The antibody Fv in this study covered a largely helical surface of a DUF7673 family protein from Comamonas. The surface ran from one helix into the loop that followed it and took in neighbouring helices on either side, mixing aromatic and aliphatic side chains with charged ones. All structures and outcomes described here came from computation, so they are plausible predictions that no experiment has verified.

Target sequence: MPTDHPRLIDAELLAQLREAMKPMSPEEVARGKAALQRLFEFAQGFSGQPQKVACFLLSLYDSSRFTFDMTDLRALDKPVIQDCIAVLYMNSVRHNNVEKDIDGGEEALELLAARWNLGVQCEL

Starting Fv: VH: EVQLQQSGAELVKPGSSVKISCKTSGDTNTYYWMNWVKQSHGKSLEWIGNISMYYEITRYNQKFKGKATLTVDKSSSTAYIQLNSLTSEDSAVYYCARPPTFSVERPTHTLDYWGQGTTLTVSS VL: DIVMTQSPASLSASVGDTVTITCRASEFIRIALTWYQQKQGGSPQLLVYAASRLADAVPSRFSGSGSGTQFSLKINRLQPEDFGTYYCQHTYSPPFAFGGGTKLEIK

Backbone model:
């Protein structure tokens, strides 16, 4: 489809726009926030999966400083992947910074970064 | 408010197995890592491993691989350690211990909450 | 694996004394060093974390210091309730080894 028709909005595109603009239900928000908090607490662990989840969360917090290799999702157990997907969905739909939904906010995420940034466990 | 209650003392024969429980009260979240520690004769402390209560992902001290198996029942906020092929060298006090919920003032790698200990005696 | 060497193994002191307990890591652990106190018949209790930060309700007569591989716990003006066994632990990388302990006894 090389050519676009800017004046035409078909029913399929309009339905997609309406669905994309639909707010999350309170139940969906609660599940997403719980998933985010679970991942944050899991990332307080060591090496392996906790490290990859820390990078995932930090990249959502500040993508200019932290990168996440999306293929690292393949190294996570299924329940962890499911929570990462829930967080990605909530982050995309609500357009809300992850630090606003984590206990301790920006300070908590900066401490997480300090923990992992040097390849060490705790630097506090 | 957070309290860890362990199962009672065990007297068992060599070669058998035992399962020690640790129930958390005062905190309904299962997002934390539960740790297990062995104390021989009221002296040296050894870290056995930890388990993510929610994801059930384990990390073991290599010394205890094959000896210890960590599991959880997150619906009851209870963690378990199973010790197999018991010998007199396994006689010790076993503790569960965990960090608090994360805060900027308290890193999650510290063991703030300890169970009362479970004395295991392995005798013929 | 990182080995924690704690000294002395035992220490006799009087109420009012100042004592220092040391802990050395076999590898660099930055400030990932925790101190616990265990009284007879009890479980370990958190005393100091991040090498120098006091846990809640810990009296200011306790102080921790050090970084890298050398750490100390200092107790000023010992009180009767301070006698017991002290352990360091690193939390730098698994396994999270403890020091051998220092038994602090009343003279």
């Amino acid at each position: 489809m090389p050519t676009d028709h800017p004046r035409l909005i078909d029913a399929e595109l309009l339905a997609q726009l309406r669905e994309a603009m639909k707010p999350m239900s309170p139940e969906e928000v609660a599940r997403g926030k719980a998933a985010l908090q679970r991942l944050f607490e899991f990332a307080q662990g060591f090496s392996g999966q906790p490290q990859k989840v820390a990078c995932f969360l930090l990249s959502l917090y500040d993508s200019s400083r932290f990168t996440f290799d999306m293929t690292d999702l393949r190294a996570l157990d299924k329940p962890v992947i499911q929570d990462c997907i829930a967080v990605l969905y909530m982050n995309s739909v609500r357009h809300n910074n992850v630090e606003k939904d984590i206990d301790g906010g920006e300070e908590a995420l900066e401490l997480l970064a300090a923990r992992w940034n040097l390849g060490v466990q705790c630097e506090l | 408010e957070v309290q860890l209650q362990q199962s009672g003392a065990e007297l068992v024969k060599p070669g058998s197995s035992v399962k020690i429980s640790c129930k958390t009260s005062g905190d309904t979240n299962t997002y934390y890592w539960m740790n297990w520690v062995k104390q021989s004769h009221g002296k040296s402390l050894e870290w056995i491993g930890n388990i993510s209560m929610y994801y059930e992902i384990t990390r073991y001290n290599q010394k205890f691989k094959g000896k210890a198996t960590l599991t959880v029942d997150k619906s009851s906020s209870t963690a378990y350690i199973q010790l197999n092929s018991l010998t007199s060298e396994d006689s010790a006090v076993y503790y569960c211990a965990r960090p608090p919920t994360f805060s900027v003032e308290r890193p999650t790698h510290t063991l703030d909450y300890w169970g009362q200990g479970t004395t295991l005696t392995v005798s013929s | 694996d990182i080995v924690m060497t704690q000294s002395p193994a035992s220490l006799s002191a009087s109420v009012g004394d100042t004592v220092t307990i040391t802990c050395r890591a076999s590898e660099f652990i930055r400030i990932a060093l925790t101190w616990y106190q265990q009284k007879q018949g009890g479980s370990p209790q958190l005393l100091v974390y991040a090498a120098s930060r006091l846990a809640d309700a810990v009296p200011s007569r306790f102080s921790g210091s050090g970084s890298g591989t050398q750490f100390s716990l200092k107790i000023n003006r010992l009180q009767p309730e301070d006698f017991g066994t002290y352990y360091c632990q690193h939390t730098y990388s698994p396994p999270f080894a403890f020091g051998g302990g220092t038994k602090l006894e009343i003279k």

Binder residues carry the prefix H: (heavy chain) or L: (light chain), target residues carry none, and numbering is sequential along each chain. At the start, CDR-H1 and CDR-H2 gathered around R38 and F42, CDR-H3 lay against F40, Q44 and the helix running from E107 to R115, and CDR-L3 met F46. Each mutant was built on, and compared with, the best design so far, called the template.

## Mutant 1: H:S52K/H:T108S/H:H109W

For this binder, H:S52K/H:T108S/H:H109W was predicted to hinder binding severely. In the template, H:S52 touched F42, H:T108 touched Q44, and H:H109 lay against F46 while hydrogen-bonding to R115 and the backbone of Q44. The mutant could not be placed reliably on the target. A charge beside the F42 ring or a bulky indole in the histidine's polar site might have been responsible, but the mutations were not tested separately. The starting design remained the template.

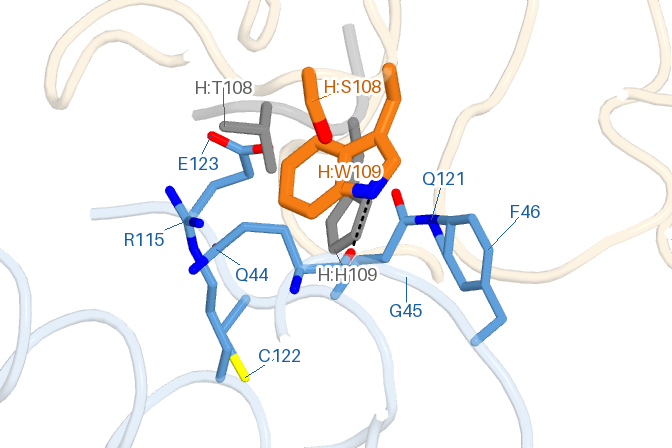
H:H109W and H:T108S are shown near Q44, F46 and R115, with old side chains in gray, new ones in orange and target residues in blue. Only one of the repeated predictions is pictured each time, with dashes for its possible hydrogen bonds; the text counts only contacts that most of the models share.

## Mutant 2: H:Y54I

The predicted effect of H:Y54I was to weaken binding greatly. Isoleucine still touched R38, as the tyrosine had, and H:V104 gained a contact with G104, so the contacts alone did not explain the loss. A flat ring may have supported the arginine better than a branched aliphatic group could. The tyrosine was kept.

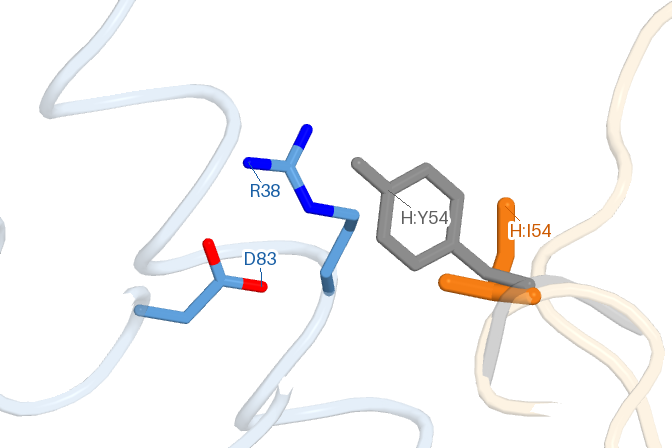
H:Y54I is shown with R38 and D83.

## Mutant 3: H:F102D

H:F102D was expected to make the Fv bind far worse. The phenylalanine, in CDR-H3, had nestled among F40, Q44, A108 and L111, with its backbone hydrogen-bonded to E41. With aspartate, no dependable binding mode emerged. A short carboxylate was probably ill suited to a mostly nonpolar site next to the acidic E41, and the mutation was discarded.

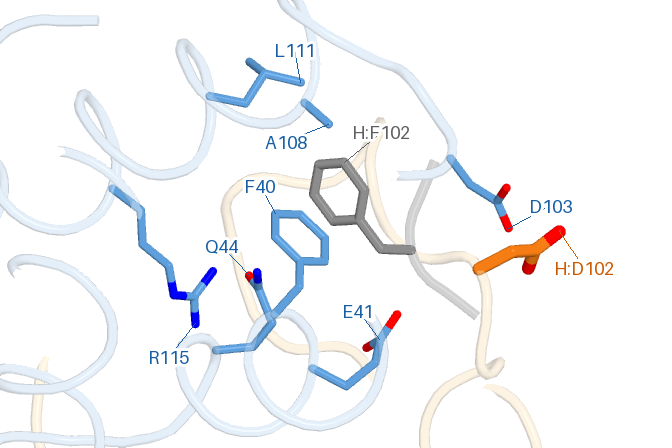
H:F102D is shown among F40, E41, Q44, A108 and L111.

## Mutant 4: H:W33F/L:S93K/L:P95D

Relative to the template, H:W33F/L:S93K/L:P95D was predicted to bind better. The smaller ring at H:33 stayed against F42 and G45, but gave up the tryptophan's contact with P50 and its hydrogen bond to the F42 backbone. H:V104 gained a contact with G104. Neither CDR-L3 position touched the target consistently, before or after.

The indole's hydrogen bond was evidently dispensable in this combination. The gain might have come from a better-fitting ring or from an indirect effect on the light-chain loop, and no single mutation could be credited. All three were carried forward as the new template.

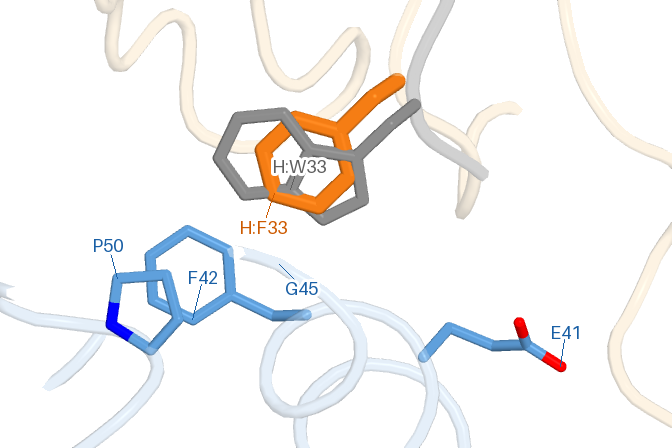
H:W33F is shown with E41, F42, G45 and P50.

## Mutant 5: H:Y55P

For H:Y55P, the computed result was a large loss of binding relative to the template. H:Y55, in CDR-H2, had lain among R38, F42, P79 and V80 and formed a hydrogen bond to D83. The proline mutant found no convincing position on the target. Proline offered neither the ring's reach nor its hydroxyl, and may also have distorted the loop. It was not retained.

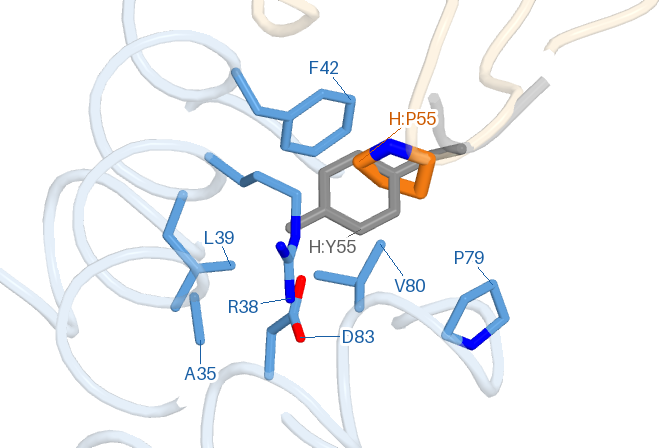
H:Y55P, laid onto the template's pose, is shown with R38, F42, P79, V80 and D83.

## Mutant 6: H:Y31E/H:F33W/H:Y55V

There was reason to expect that H:Y31E/H:F33W/H:Y55V made binding much weaker. H:Y31 had rested against Q37, R38 and E41, H:F33 against F42 and G45, and H:Y55 in its site beside D83. The mutant's placement was too uncertain to assign new contacts. Tryptophan at H:33 had been compatible with the starting complex, so suspicion fell more on the short valine, which could not bond to D83, or on a glutamate brought close to E41. The template was unchanged.

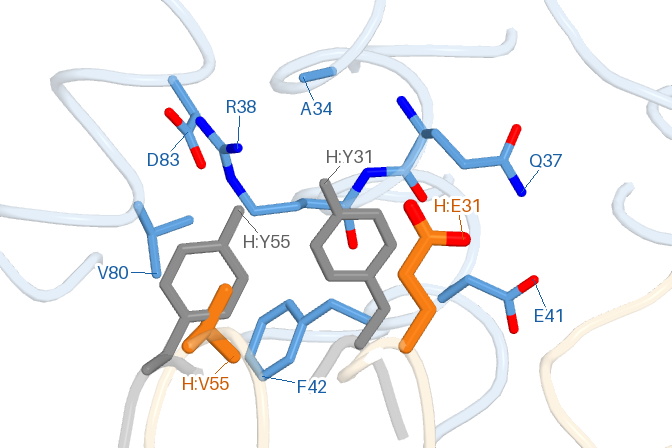
H:Y55V and H:Y31E, laid onto the template's pose, are shown with Q37, R38, E41, F42, V80 and D83.

## Mutant 7: H:Y55K

In the model, H:Y55K hindered binding severely. Lysine might in principle have paired with D83, yet no well-defined complex was obtained. Taken with the proline result, this suggested that the site needed the tyrosine's broad ring against F42, P79 and V80, which a flexible, charged chain could not replace. The tyrosine stayed.

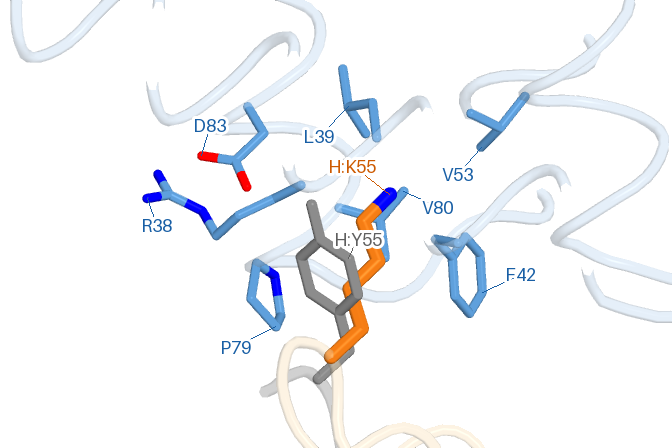
H:Y55K, laid onto the template's pose, is shown with R38, F42, V80 and D83.

## Mutant 8: H:I57V

H:I57V was predicted to leave binding much as it was. Valine preserved the isoleucine's contacts with F42 and D77 and added one with Q49, while H:V104 lost touch with G104. Either branched hydrophobic residue appeared able to cover this side of F42. With no clear gain, isoleucine was kept.

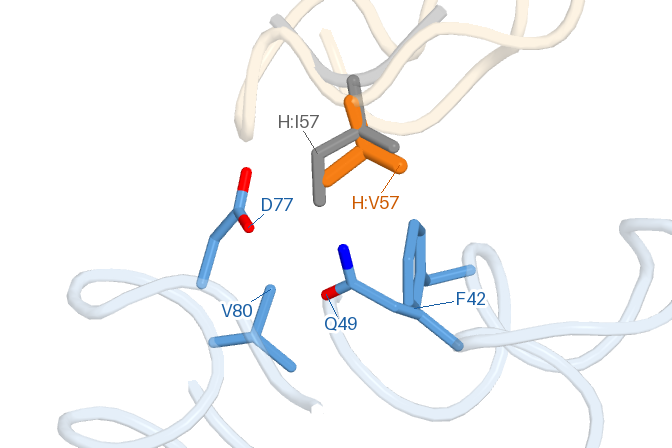
H:I57V is shown with F42, Q49, D77 and V80.

## Mutant 9: H:Y31L

With H:Y31L, the Fv was expected to bind about as well as before. Leucine maintained the contacts with R38 and E41 but no longer reached Q37, and the contact between H:V104 and G104 again disappeared. Covering the stems of the two charged side chains seemed sufficient here, with or without an aromatic ring. The template was retained.

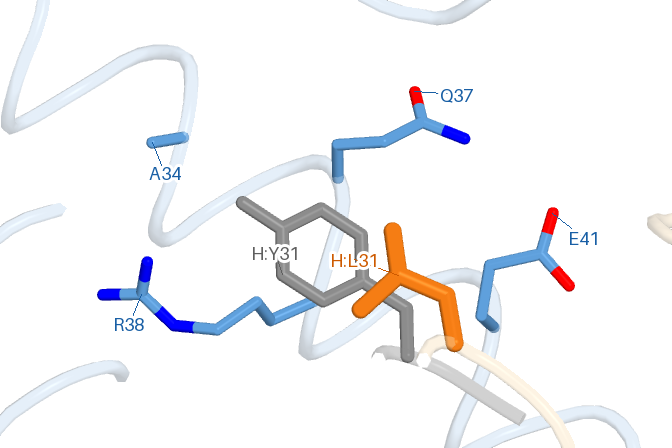
H:Y31L is shown with A34, Q37, R38 and E41.

## Mutant 10: H:F102S/H:V104I/L:Y92F

Compared with the template, H:F102S/H:V104I/L:Y92F was predicted to bind worse. Serine only grazed E41, having lost the phenylalanine's contacts with F40, Q44 and A108 and its backbone hydrogen bond. H:I104 met D103 and G104, leaving the valine's place against E107, A108 and L111. L:92 brushed F46 with either ring. Removal of the large side chain at H:102 may have let this stretch of CDR-H3 slip, although this mutant alone could not establish that. None of the mutations was kept.

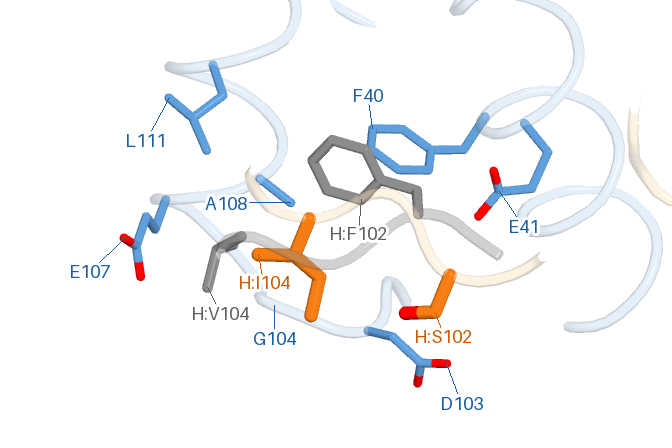
H:V104I and H:F102S are shown with F40, E41, D103, G104, E107, A108 and L111.

## Mutant 11: H:R59W/H:H109D/L:F96I

For H:R59W/H:H109D/L:F96I, the predicted result was near parity with the template. H:R59 had touched F46 in this template, whereas tryptophan lay against F42 and P50. Aspartate at H:109 traded the histidine's hydrogen bonds and its contacts with Q44 and F46 for a salt bridge to R115. L:I96 touched F46, as the phenylalanine had. The basic R115 thus appeared to accept either a hydrogen-bonding or an acidic partner, though gains and losses among the mutations may have cancelled. The template stood.

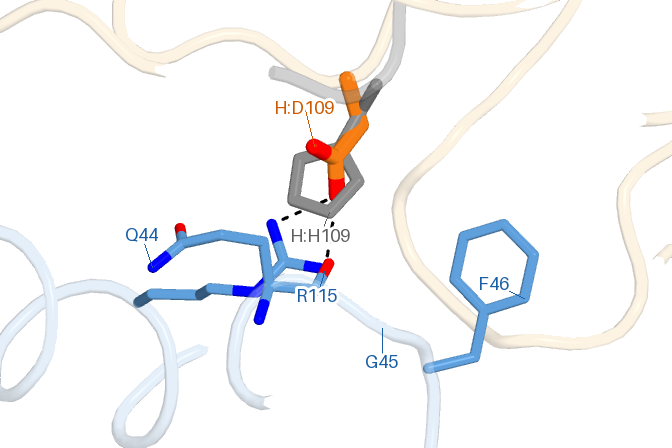
H:H109D is shown with Q44, G45, F46 and R115.

## Mutant 12: H:T108I

The model suggested that H:T108I made binding neither appreciably stronger nor weaker. By this stage the threonine had no persistent contact with the target, and isoleucine made none either. Elsewhere, L:R30 came into contact with L118. The added hydrophobic surface apparently had nothing to cover, and the mutation was not adopted.

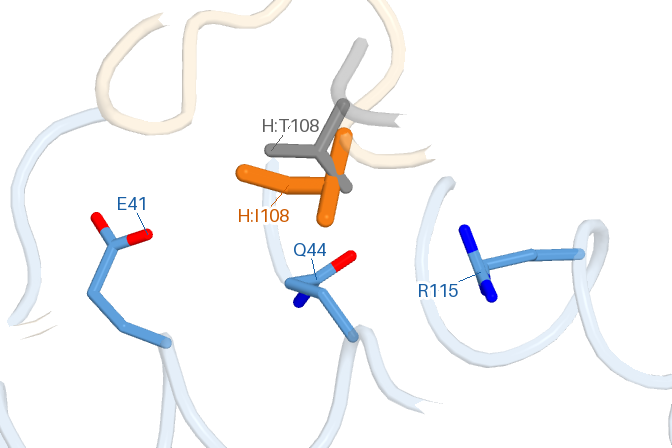
H:T108I is shown with E41, Q44 and R115.

## Mutant 13: H:V104I

On its own, H:V104I was predicted to be essentially neutral for binding. Isoleucine touched G104, E107, A108 and L111, just as valine had, and L:R30 gained a contact with L124. Since this surface accommodated the extra carbon, the loss in mutant 10 more likely arose from H:F102S, alone or in combination. Valine remained in the template.

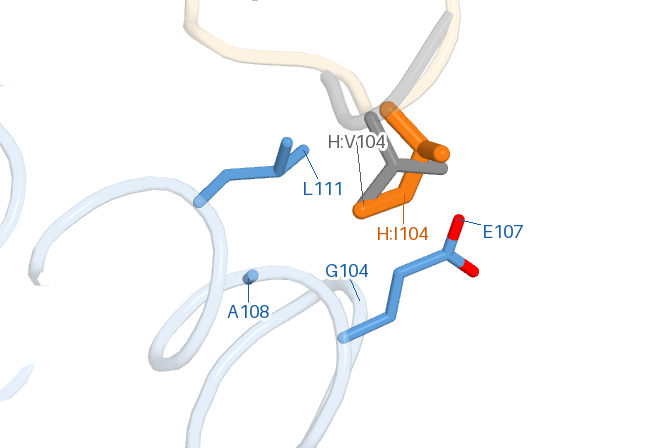
H:V104I is shown with G104, E107, A108 and L111.

## Mutant 14: H:F102M

The computed effect of H:F102M was to weaken binding sharply. Methionine touched F40 and E41, but the contacts with Q44 and A108 and the backbone hydrogen bond to E41 were gone. Hydrophobicity alone therefore seemed insufficient. The rigid, broad ring probably both filled the site and held the backbone in position, and it was kept.

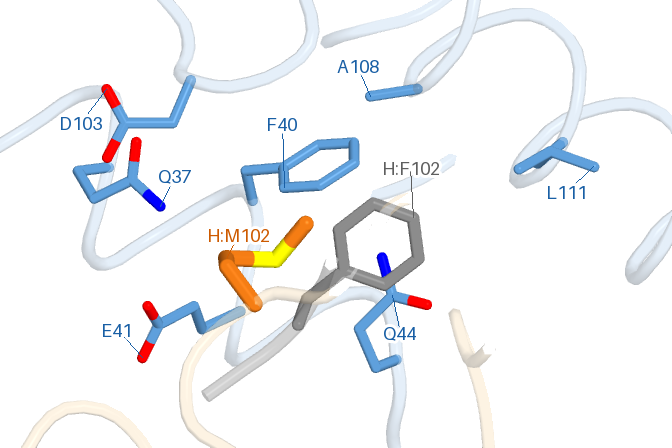
H:F102M is shown with F40, E41, Q44, A108 and L111.

## Mutant 15: H:Y54R/H:Y55Q/H:I57R

H:Y54R/H:Y55Q/H:I57R was expected to make the Fv bind far worse. The original residues had together covered R38, F42 and the stretch from D77 to D83, and the model could not settle on an arrangement for their replacements. Arginine at H:54 would have faced the like-charged R38, and much of the nonpolar cover for F42 would have been lost. Blame could not be apportioned, although both tyrosines had already proved sensitive to single mutations. The template was unchanged.

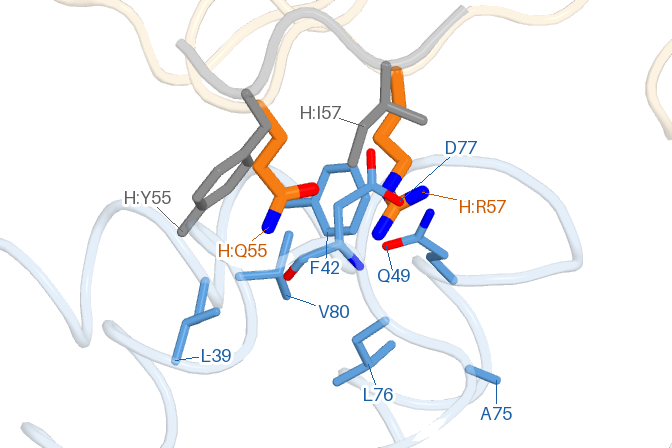
H:Y55Q and H:I57R, laid onto the template's pose, are shown with F42, Q49, D77 and V80.

## Mutant 16: H:F102Q

Relative to the template, H:F102Q was predicted to bind much worse. Glutamine kept the backbone hydrogen bond to E41 but turned to hydrogen-bond with Q37, abandoning F40, Q44 and A108. Elsewhere, H:Y31 gained a hydrogen bond to R38, while H:V104 lost L111 and H:H109 lost its bond to R115. The new polar contacts apparently could not compensate for a vacated site and a loosened CDR-H3. The mutation was discarded.

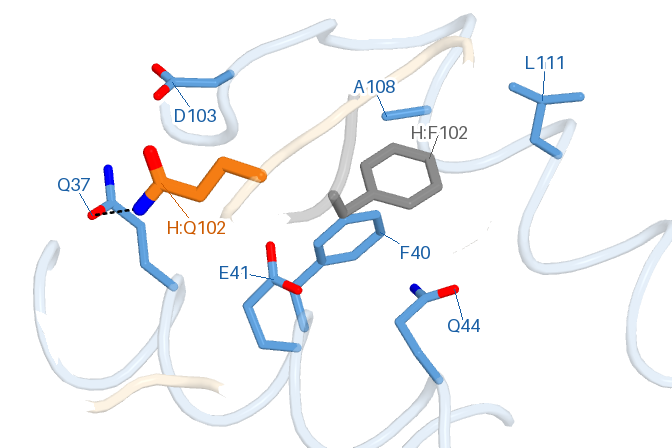
H:F102Q is shown with Q37, F40, E41, Q44 and A108.

## Mutant 17: H:S52F

For H:S52F, the predicted result was a gain in binding over the template. Serine had touched only F42, whereas phenylalanine lay against both E41 and F42. H:Y31 gained a hydrogen bond to R38, while H:Y55 lost contact with R38 and H:V104 with G104. The ring probably filled spare room beside F42 with nonpolar surface, which the charged lysine of mutant 1 would have done poorly. The mutation was carried forward.

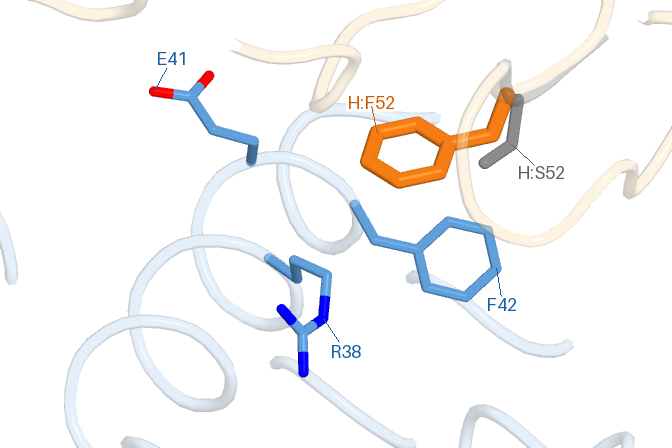
H:S52F is shown with R38, E41 and F42.

## The resulting design

Mutant 17 was the best design overall. It differed from the start by H:W33F/H:S52F/L:S93K/L:P95D and was predicted to bind far better, with a confidently modelled interface.

Final Fv: VH: EVQLQQSGAELVKPGSSVKISCKTSGDTNTYYFMNWVKQSHGKSLEWIGNIFMYYEITRYNQKFKGKATLTVDKSSSTAYIQLNSLTSEDSAVYYCARPPTFSVERPTHTLDYWGQGTTLTVSS VL: DIVMTQSPASLSASVGDTVTITCRASEFIRIALTWYQQKQGGSPQLLVYAASRLADAVPSRFSGSGSGTQFSLKINRLQPEDFGTYYCQHTYKPDFAFGGGTKLEIK

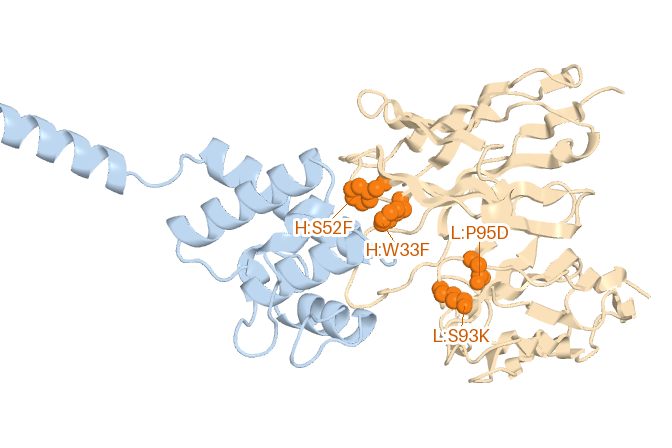
The whole final complex is shown with the target in pale blue, the binder in pale orange and the side chains that differ from the start as orange spheres.

## What the target wanted from a binder

The predictions favored a cluster of rings around F42, extending to R38 and D83. Tyrosine suited H:54, against R38, and H:55, where it combined nonpolar contact with a hydrogen bond to D83. Phenylalanine improved on serine at H:52 and also served at H:33, although its benefit there was never separated from that of L:S93K/L:P95D. The other anchor was H:F102, against F40, Q44, A108 and L111, for which no tested replacement sufficed.

Around these anchors, the model allowed more latitude: tyrosine or leucine at H:31, isoleucine or valine at H:57 and H:104, and threonine or isoleucine at H:108. R115 was met by histidine at H:109, or by aspartate in one combination, and F46 by nonpolar CDR-L3 residues at L:94 and L:96.

Above all, the predictions argued against removing the rings at H:54, H:55 and H:102. Charged or polar substitutes fared badly even where a complementary target residue lay nearby, and so did the nonaromatic hydrophobic residues that were tried.